# Fitting an antibody Fv to a PemK family protein

This site on a PemK family protein from Halobacteriales poses a mixed chemical problem. Aromatic and aliphatic side chains lie on its strands, among acidic groups and polar loops, so a binder must cover greasy surface without stranding polar atoms. Every structure and outcome here reflects how a prediction model sees the interface, and none is a laboratory measurement.

Target: MDDAAGIGRGHVLWAADPFKRAADTERPFVVLNDETHPFSGEQWIATAVSTTPRPHALEITEQNWTHGTLPQRNHAYPWAIVSPRIETIEYVIGSVTNRFVDELVTEVGSYIGLDE

Starting Fv: VH: EVQLVESGAEVKKPGASVKVSCKASGYTFTFQYIHWVRQAPGQRLEWMGWIKWLNGKAKYSQKFQDRVTITRDTSASTAYMELSSLRSEDTAIYYCARQEFQVYYDGDYRPAHFLGYWGQGTLVTVSS VL: QSALTQPASVSGSPGQSITISCTGTSSDIGAYDYISWFQQHPGKAPKLMLYDVSERPSGVSSRFSGSKSGNTASLTISGLQAEDEADYYCSSFTLPLNVVFGGGTKLTVL

The predicted pose of the binder on its target:
């Protein structure tokens, strides 16, 4: 029985923001990876989510949610990649469609130097 | 709709143990923390502890930490509370409650934490 | 860890407003806004009436309102009705996640 293996691709996490020093500073992140992650169940690969629209950010629309929601208009930032650890995850807000994650991963790949 | 359904009433003798179950329905991650709260007849609510669904880590109130064990079975969507070395003063209704988490916006993301859904309660009677 | 302090009982007549206090410390009520109020009728599980000091869950009457000042949170019930007769509990979440309940207040509607 894998207690943390339930978090995977498309889940939206409420987790500590590694770029903030203030205690209890959390924000949403969209998980990109599946169970092939070398530390599956302990660590993930995710991108930040924000209400601020930015060039190249992907808006998360109502139709993109398979479960849960966030207030306001939200955007996944393909350039804002983080590696959450299980200790930093407070809550799972919900999940988004595989199609949305596919688009997001394509954008991430373009920023980390994958060939076209 | 989220529902929490607890196991049936129990009658126990002093010194025994009891294990109460709390089955949740709904999306698997909607119950990130399950809390256990008891209420003796005519008495106030007492928080006993919680379990974090994600990793199975539990935290116990100081009063109960030596006698309580909280666990969960993710495949059955069920949490359990076991209280050992029962005494007559452990006669109470035992509730499970789901900690709700919602995000609001007020210039920035704002979390909310509250016990929004409660089981129906399990009466445990300890008598000789 | 101490309980939050509530009056043992309060009473009011139909149509009146009443207020129930919940006093804690600078480490709980004074530090965080994770404050909830629960209504409990005899033989029933507690029902959430307010969270985050003053937020009402869907389906809870606007007659229930909440506030906080310093280390004291307050529940106000306006337009008191017979069905409001119940026990009322406050609670506070602290960080890291701990929960403290008040001792409860019996509301009698005369």
């Amino acid at each position: 029985m894998d207690d943390a293996a339930g978090i995977g691709r498309g889940h939206v996490l409420w987790a500590a923001d590694p770029f903030k020093r203030a205690a209890d500073t959390e924000r949403p992140f969209v998980v990109l990876n599946d169970e092939t992650h070398p530390f599956s169940g302990e660590q993930w690969i995710a991108t930040a989510v924000s209400t601020t629209p930015r060039p190249h950010a992907l808006e998360i629309t109502e139709q993109n949610w398979t479960h849960g929601t966030l207030p306001q208009r939200n955007h996944a930032y393909p350039w804002a990649i983080v590696s959450p650890r299980i200790e930093t995850i407070e809550y799972v807000i919900g999940s988004v469609t595989n199609r949305f994650v596919d688009e997001l991963v394509t954008e991430v790949g373009s920023y980390i130097g994958l060939d076209e | 709709e989220v529902q929490l359904v607890e196991s049936g009433a129990e009658v126990k003798k002093p010194g025994a143990s009891v294990k109460v179950s709390c089955k949740a329905s709904g999306y698997t991650f909607t119950f990130q923390y399950i809390h256990w709260v008891r209420q003796a007849p005519g008495q106030r609510l007492e928080w006993m502890g919680w379990i974090k669904w994600l990793n199975g880590k539990a935290k116990y109130s100081q009063k109960f930490q030596d006698r309580v064990t909280i666990t969960r079975d993710t495949s059955a969507s069920t949490a359990y509370m076991e209280l050992s070395s029962l005494r007559s003063e452990d006669t109470a209704i035992y509730y499970c409650a789901r900690q709700e988490f919602q995000v609001y916006y007020d210039g920035d993301y704002r979390p909310a934490h509250f016990l929004g859904y409660w089981g129906q309660g399990t009466l445990v009677t300890v008598s000789s | 860890q101490s309980a939050l302090t509530q009056p043992a009982s309060v009473s009011g007549s139909p149509g009146q407003s009443i207020t129930i206090s919940c006093t804690g410390t600078s480490s709980d009520i004074g530090a965080y806004d994770y404050i909830s109020w629960f209504q409990q009728h005899p033989g029933k599980a507690p029902k959430l009436m307010l969270y985050d000091v003053s937020e009402r869950p869907s389906g809870v009457s606007s007659r229930f309102s909440g506030s906080k000042s310093g280390n004291t949170a307050s529940l106000t019930i306006s337009g008191l009705q017979a069905e409001d007769e119940a026990d009322y509990y406050c609670s506070s979440f602290t960080l890291p996640l701990n929960v403290v309940f008040g001792g409860g207040t019996k509301l009698t509607v005369l």

Numbering is sequential along each chain. Binder residues are introduced by VH or VL, and the rest belong to the target. Each design is built from the incumbent, the best so far.

## CDR-H2 and the CDR-H3 contacts

Design 1 makes VH N55D, where asparagine rests against I86, and VL L95I, where leucine grazes D24. The pair is predicted to strengthen the interaction and is carried forward. The aspartate only brushes I86 and the isoleucine has no lasting partner, so the contacts do not explain the gain.

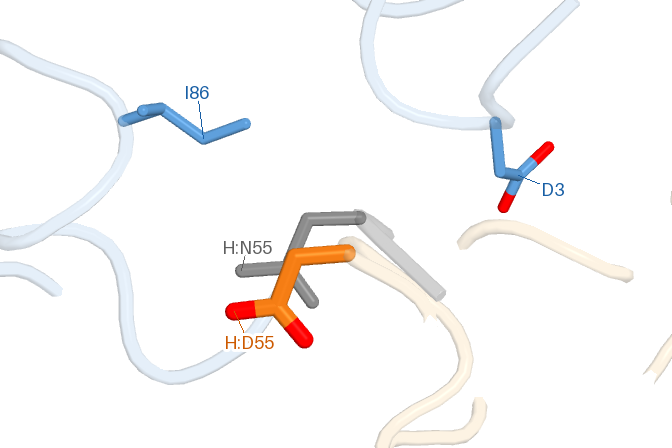
VH N55D near D3 and I86, with the old side chain gray, the new one orange and target residues blue. Here and below, any dashes link polar atoms that lie close in one sampled model; the text counts only contacts that most of the models share.

Design 2 combines VH L54V, D55E, Y105T and Y109V. The leucine touches A4, I7, I86 and I89, and the aspartate brushes I86. Both tyrosines hydrogen-bond to T51, and together they cover W14, P28, P71 and Q72. Next to the incumbent, this variant is predicted to bind far worse. It cannot be placed reliably, plausibly because short side chains cannot replace the rings and their hydroxyls.

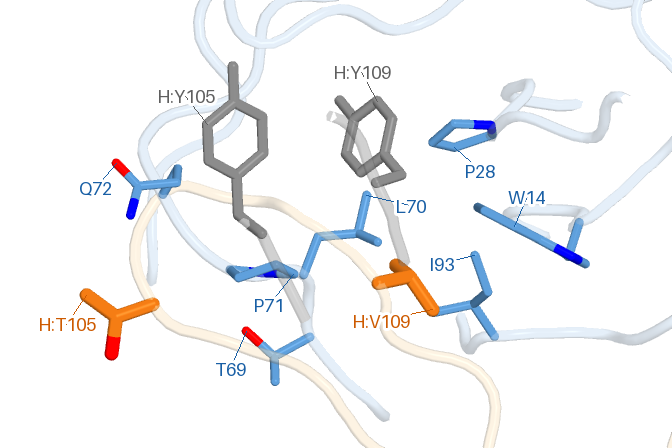
VH Y109V and Y105T laid onto the earlier pose, near W14, P28, P71 and Q72.

Design 3 brings VH D55N, Q102E and V103I with VL T94P. The valine meets W14, L70 and P71, the aspartate skims I86, and the others lack steady contacts. Under these substitutions, predicted binding is worse. The asparagine settles back against I86, the isoleucine trades L70 for I93, and the other two remain unengaged. The added methylene may fit awkwardly, though it is not tested alone.

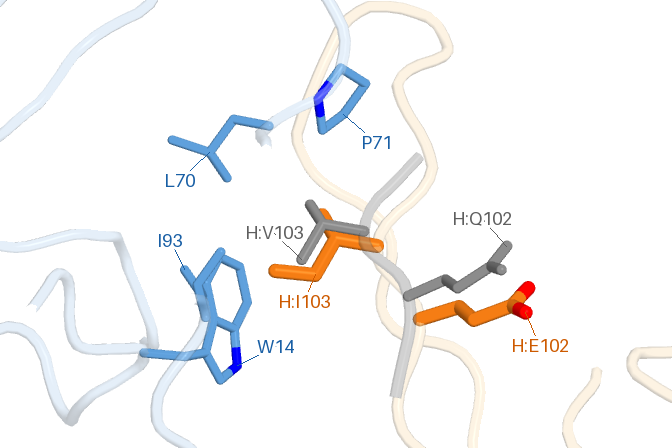
VH V103I and Q102E with W14, L70, P71 and I93.

## CDR-H1 and the base of CDR-H3

Design 4 makes VH T28I, F29Y, Y104F and P111G. The threonine has no regular partner, the phenylalanine touches V92, the tyrosine grazes P71, and the proline leans on W14. With these in place, the modelled binder appears to outbind the incumbent, and replaces it.

The new residues touch little: VH F104 brushes P71 and VH G111 brushes W14. The pose shifts, however. VH F31 reaches H11, VH L54 moves from I89 to G6, and VH H113 hydrogen-bonds to E90 in place of VH Y33, while VH K52 releases the I89 backbone. Glycine's flexibility may let the loop reseat.

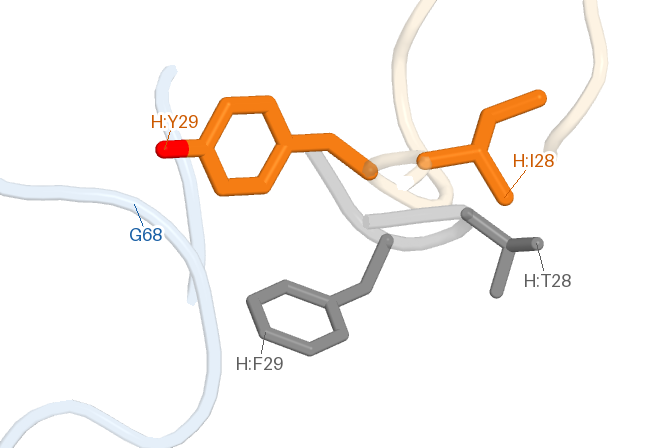
VH F29Y and T28I near G68, with the old binder laid onto the new pose.

Design 5 carries VH T30A, Q99G, F101G and F104V. VH F101 lies against W14, Y91 and I93, while the others graze H67, Y91 and P71 respectively. The thing to know about this set is that it greatly weakens the predicted interaction. No dependable pose emerges, perhaps because removing the VH F101 ring leaves a hydrophobic patch uncovered.

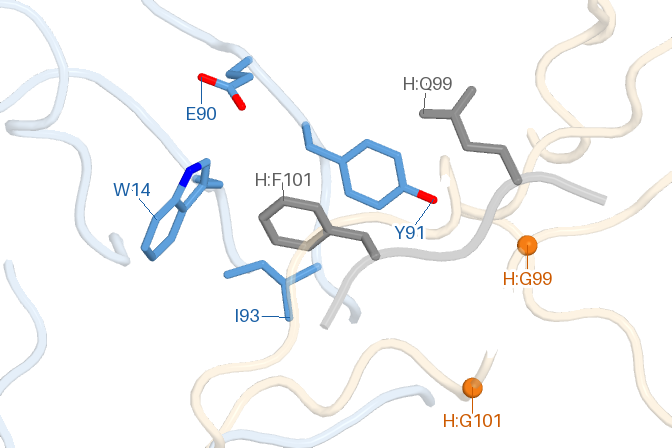
VH F101G and Q99G laid onto the earlier pose, with W14, E90, Y91 and I93.

Design 6 makes VH Y27D, T30G, Y33M and L54V. The first two positions skim H67, the third touches Y91 and the last G6. Next to the incumbent, the variant is expected to bind far worse. In a shifted pose, the glycine forms a backbone hydrogen bond with V92 and the valine meets I7, I86 and I89, but aspartate and methionine find no partner. VH F31 loses H11 and V92, and VH F101 loses I93, which likely outweighs the gains.

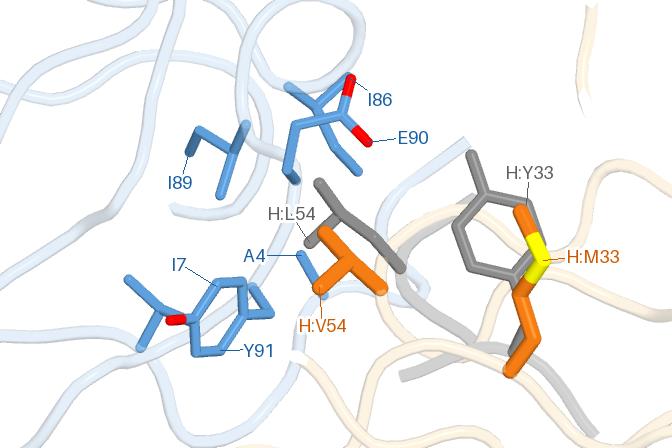
VH L54V and Y33M near I7, I86, I89 and Y91, with the old binder laid onto the new pose.

Design 7 joins VH F31I and R110V to VL I95E and L97Y. The phenylalanine spans H11, H67, V92 and G94, the arginine grazes W14, VL I95 touches E90, and the leucine is unengaged. Under these changes, computed binding is far worse. The pose moves, taking VH I31 toward I7 and the stretch from I89 to V92. The valine and tyrosine make only glancing contacts, and the glutamate leaves E90. Ring loss and repulsion between the acids are both plausible causes.

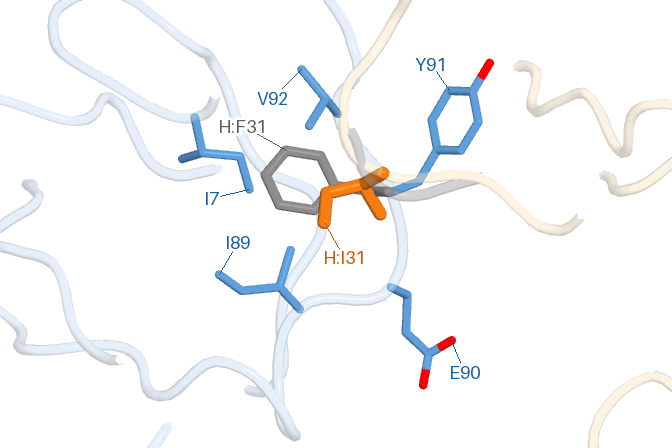
VH F31I near I7, I89, E90, Y91 and V92, with the old binder laid onto the new pose.

## The surface around W14 and T51

Design 8 pairs VH L54W, at the G6 contact, with VH V103F, where valine touches W14, L70, P71 and I93. With both in place, the modelled binder falls far short of the incumbent. Its placement is uncertain, and either ring may be too bulky.

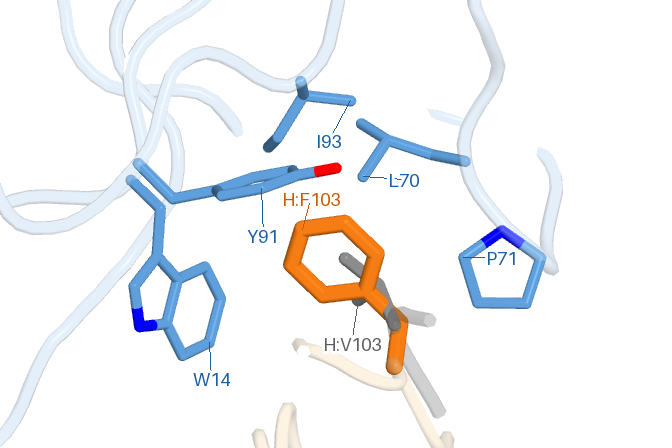
VH V103F among W14, L70, P71, Y91 and I93.

Design 9 makes VH L54V, Y105M and Y109S with VL Y34S. The leucine touches G6, both VH tyrosines hydrogen-bond to T51, VH Y109 also bonds to N74, and VL Y34 bonds to E90. The set is predicted to weaken the interaction greatly. After a pose shift, the valine grazes A5 and the methionine covers P28, T51, P71 and N74, but VH S109 keeps only W14 and VL S34 disengages. Nonpolar contact probably cannot repay the lost tyrosine hydrogen bonds.

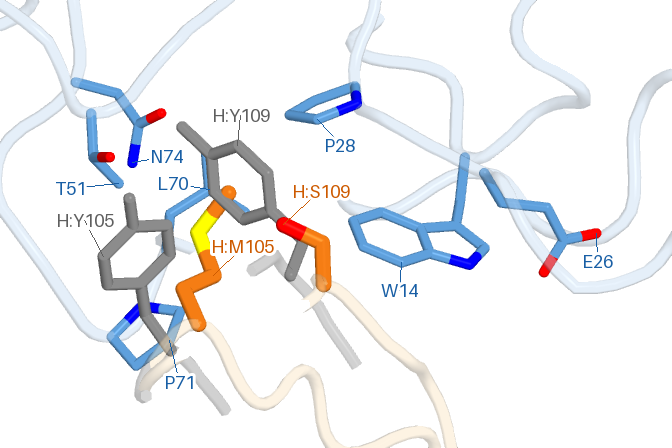
VH Y105M and Y109S with W14, P28, T51, P71 and N74.

Design 10 combines VH I28T, Y29F and V103I with VL T94E. Only the valine has steady contacts, with W14, L70, P71 and I93. Next to the incumbent, this variant is predicted to bind far worse. There is no trustworthy pose to inspect, though the result shares isoleucine with design 3 and again suggests limited room.

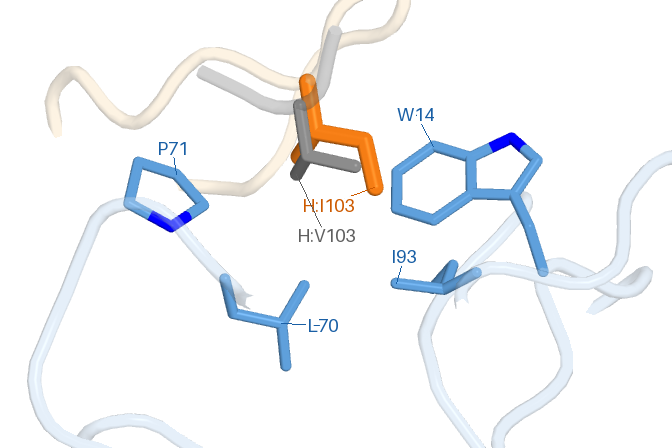
VH V103I beside W14, L70, P71 and I93.

Design 11 brings VH Y27F, F31H and Y109R with VL Y34N. The first two positions touch H67, VH Y109 covers W14, P28, S50 and T51, and VL Y34 bonds to E90. Under these substitutions, predicted binding is far worse. The pose shifts: VH F27 rests on H67, the histidine touches just Y91 and V92, and the asparagine loses E90. The arginine keeps W14 and bonds to the E26 backbone, but sits near R27, where like charges probably repel.

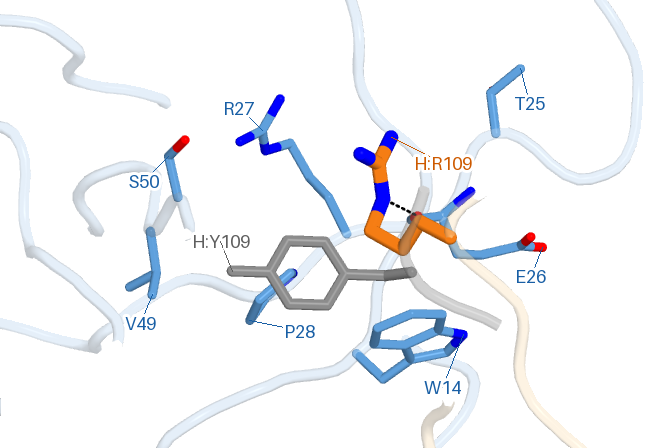
VH Y109R with W14, E26, R27, P28 and S50.

Design 12 makes VH Y27N, L54G, F101W and Y105S. In order, the old residues touch H67, G6, the W14/Y91/I93 patch and T51/P71/Q72. With these in place, the binder is expected to underperform the incumbent by a wide margin. No pose is well defined. Tryptophan may crowd the patch while the smaller residues give up surface.

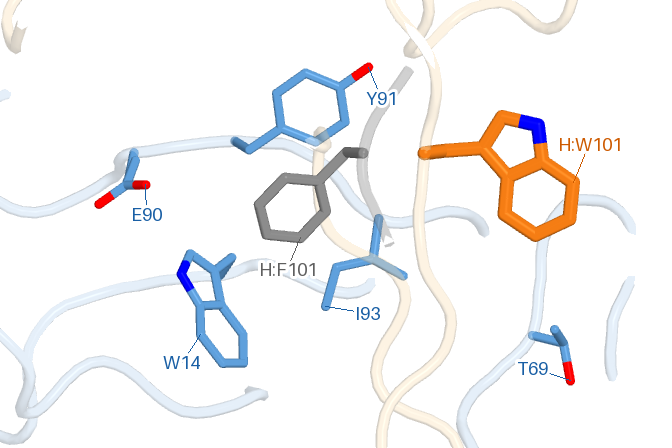
VH F101W laid onto the earlier pose, near W14, Y91 and I93.

Design 13 carries VH T30N, F101Y, Y109W and H113Y. The threonine skims H67, the phenylalanine covers the same patch, the tyrosine bonds to T51 and N74, and the histidine bonds to E90. The thing to know is that the computed interaction weakens sharply. The complex is left unresolved, which suggests that aromatic residues are not interchangeable here, since each aromatic replacement adds bulk and changes the hydrogen-bonding groups.

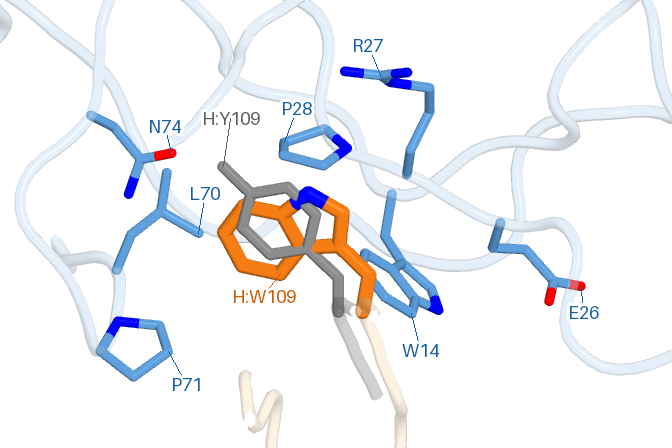
VH Y109W near W14, R27, P28, P71 and N74.

## CDR-H2 and the target's N-terminus

Design 14 combines VH Y29F and K52R with VL T94V and L97I, all at positions without steady contacts. Next to the incumbent, the variant is predicted to bind better, and all four are kept. The arginine lightly touches M1 through A4, VL I97 brushes D2 and E90, and the other two stay unengaged. Elsewhere, VH K57 gains a salt bridge to D3 and VL Y34 presses against E90. Better charge pairing with the acidic N-terminus is a likely contributor.

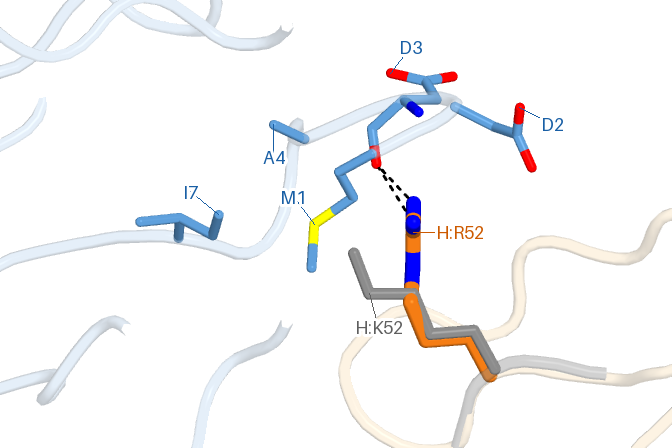
VH K52R beside M1, D2, D3, A4 and I7.

Design 15 makes VH R52K and G111P, whose old residues graze the N-terminus and W14 respectively. Under this pair, predicted binding is worse. Lysine bonds to the I89 backbone and proline leans on W14 again, but the pose shifts: VH T30 and F31 lose H67, and the latter also loses its backbone hydrogen bond to Y91. Closer local contacts seem to cost CDR-H1 its seating.

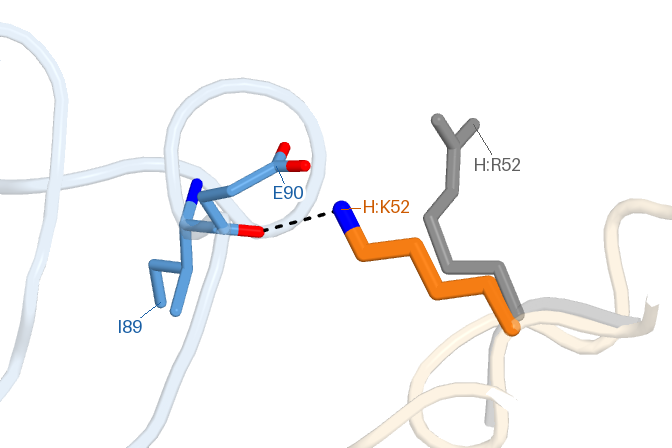
VH R52K near I89 and E90, with the old binder laid onto the new pose.

## CDR-H3 over the strands

Design 16 makes VH T30L, L54K, F101I and V103L. The threonine touches H67, the leucine meets G6 and H11, and the other two share W14. With these in place, the modelled binder appears to trail the incumbent badly. It has no reliable placement, possibly because the new branched side chains fit poorly around W14.

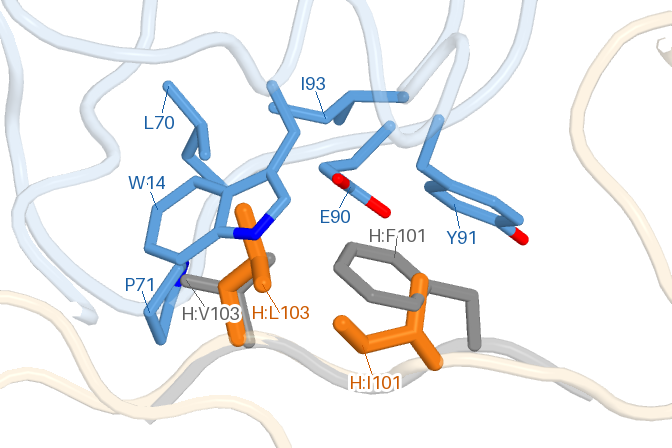
VH V103L and F101I with W14, L70, P71, Y91 and I93.

Design 17 joins VH F101T and Y109G, both on W14, to VL I95L and P96S, where isoleucine touches E90 and proline grazes M1 and D2. The set is predicted to weaken the interaction greatly. No credible pose remains, most likely because W14 loses both aromatic partners.

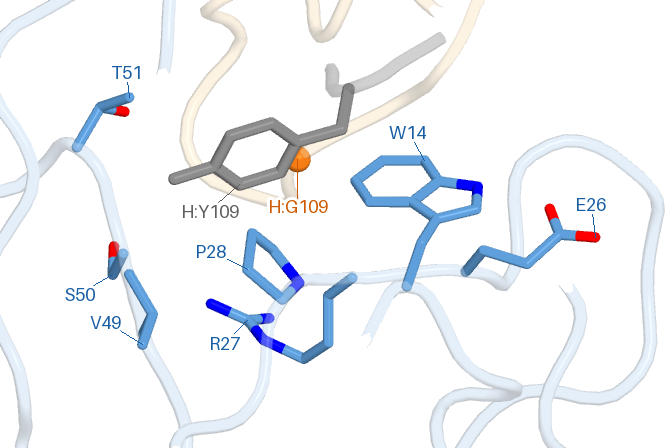
VH Y109G with W14, P28, S50 and T51.

## What this surface asks of a binder

Design 14 is the overall best and is predicted to bind far better than the start. It carries VH T28I, K52R, N55D, Y104F and P111G, with VL T94V, L95I and L97I.

Final Fv: VH: EVQLVESGAEVKKPGASVKVSCKASGYIFTFQYIHWVRQAPGQRLEWMGWIRWLDGKAKYSQKFQDRVTITRDTSASTAYMELSSLRSEDTAIYYCARQEFQVFYDGDYRGAHFLGYWGQGTLVTVSS VL: QSALTQPASVSGSPGQSITISCTGTSSDIGAYDYISWFQQHPGKAPKLMLYDVSERPSGVSSRFSGSKSGNTASLTISGLQAEDEADYYCSSFVIPINVVFGGGTKLTVL

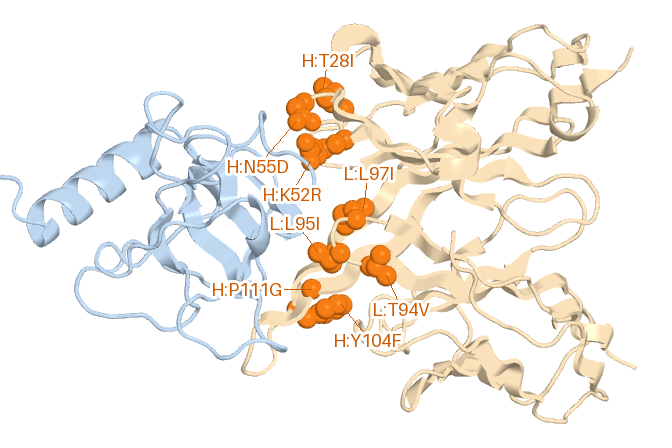
The final complex, with the target pale blue, the binder pale orange and side chains that differ from the start as orange spheres.

Because substitutions always come in groups, single-position preferences are inferences. The predictions favor a closely fitted CDR-H3 around W14, with phenylalanine at VH 101 against Y91 and I93, and compact valine at VH 103 against L70 and P71. They also favor tyrosines at VH 105 and 109, which hydrogen-bond to T51, the latter also reaching N74.

Around that core, they favor VH F31 across H11, H67 and V92, and VH Y33 on Y91. E90 takes hydrogen bonds from VH H113 and VL Y34, with nonpolar VL I95 alongside. Basic VH R52, K57 and K59 face the acidic N-terminus, and glycine at VH 111 may help the loops seat.

The predictions disfavor shrinking or enlarging the core aromatics, adding bulk at VH 103, and placing like charges beside R27 or E90. Their gains come from sets of substitutions at the edges of the interface that leave the core side chains intact.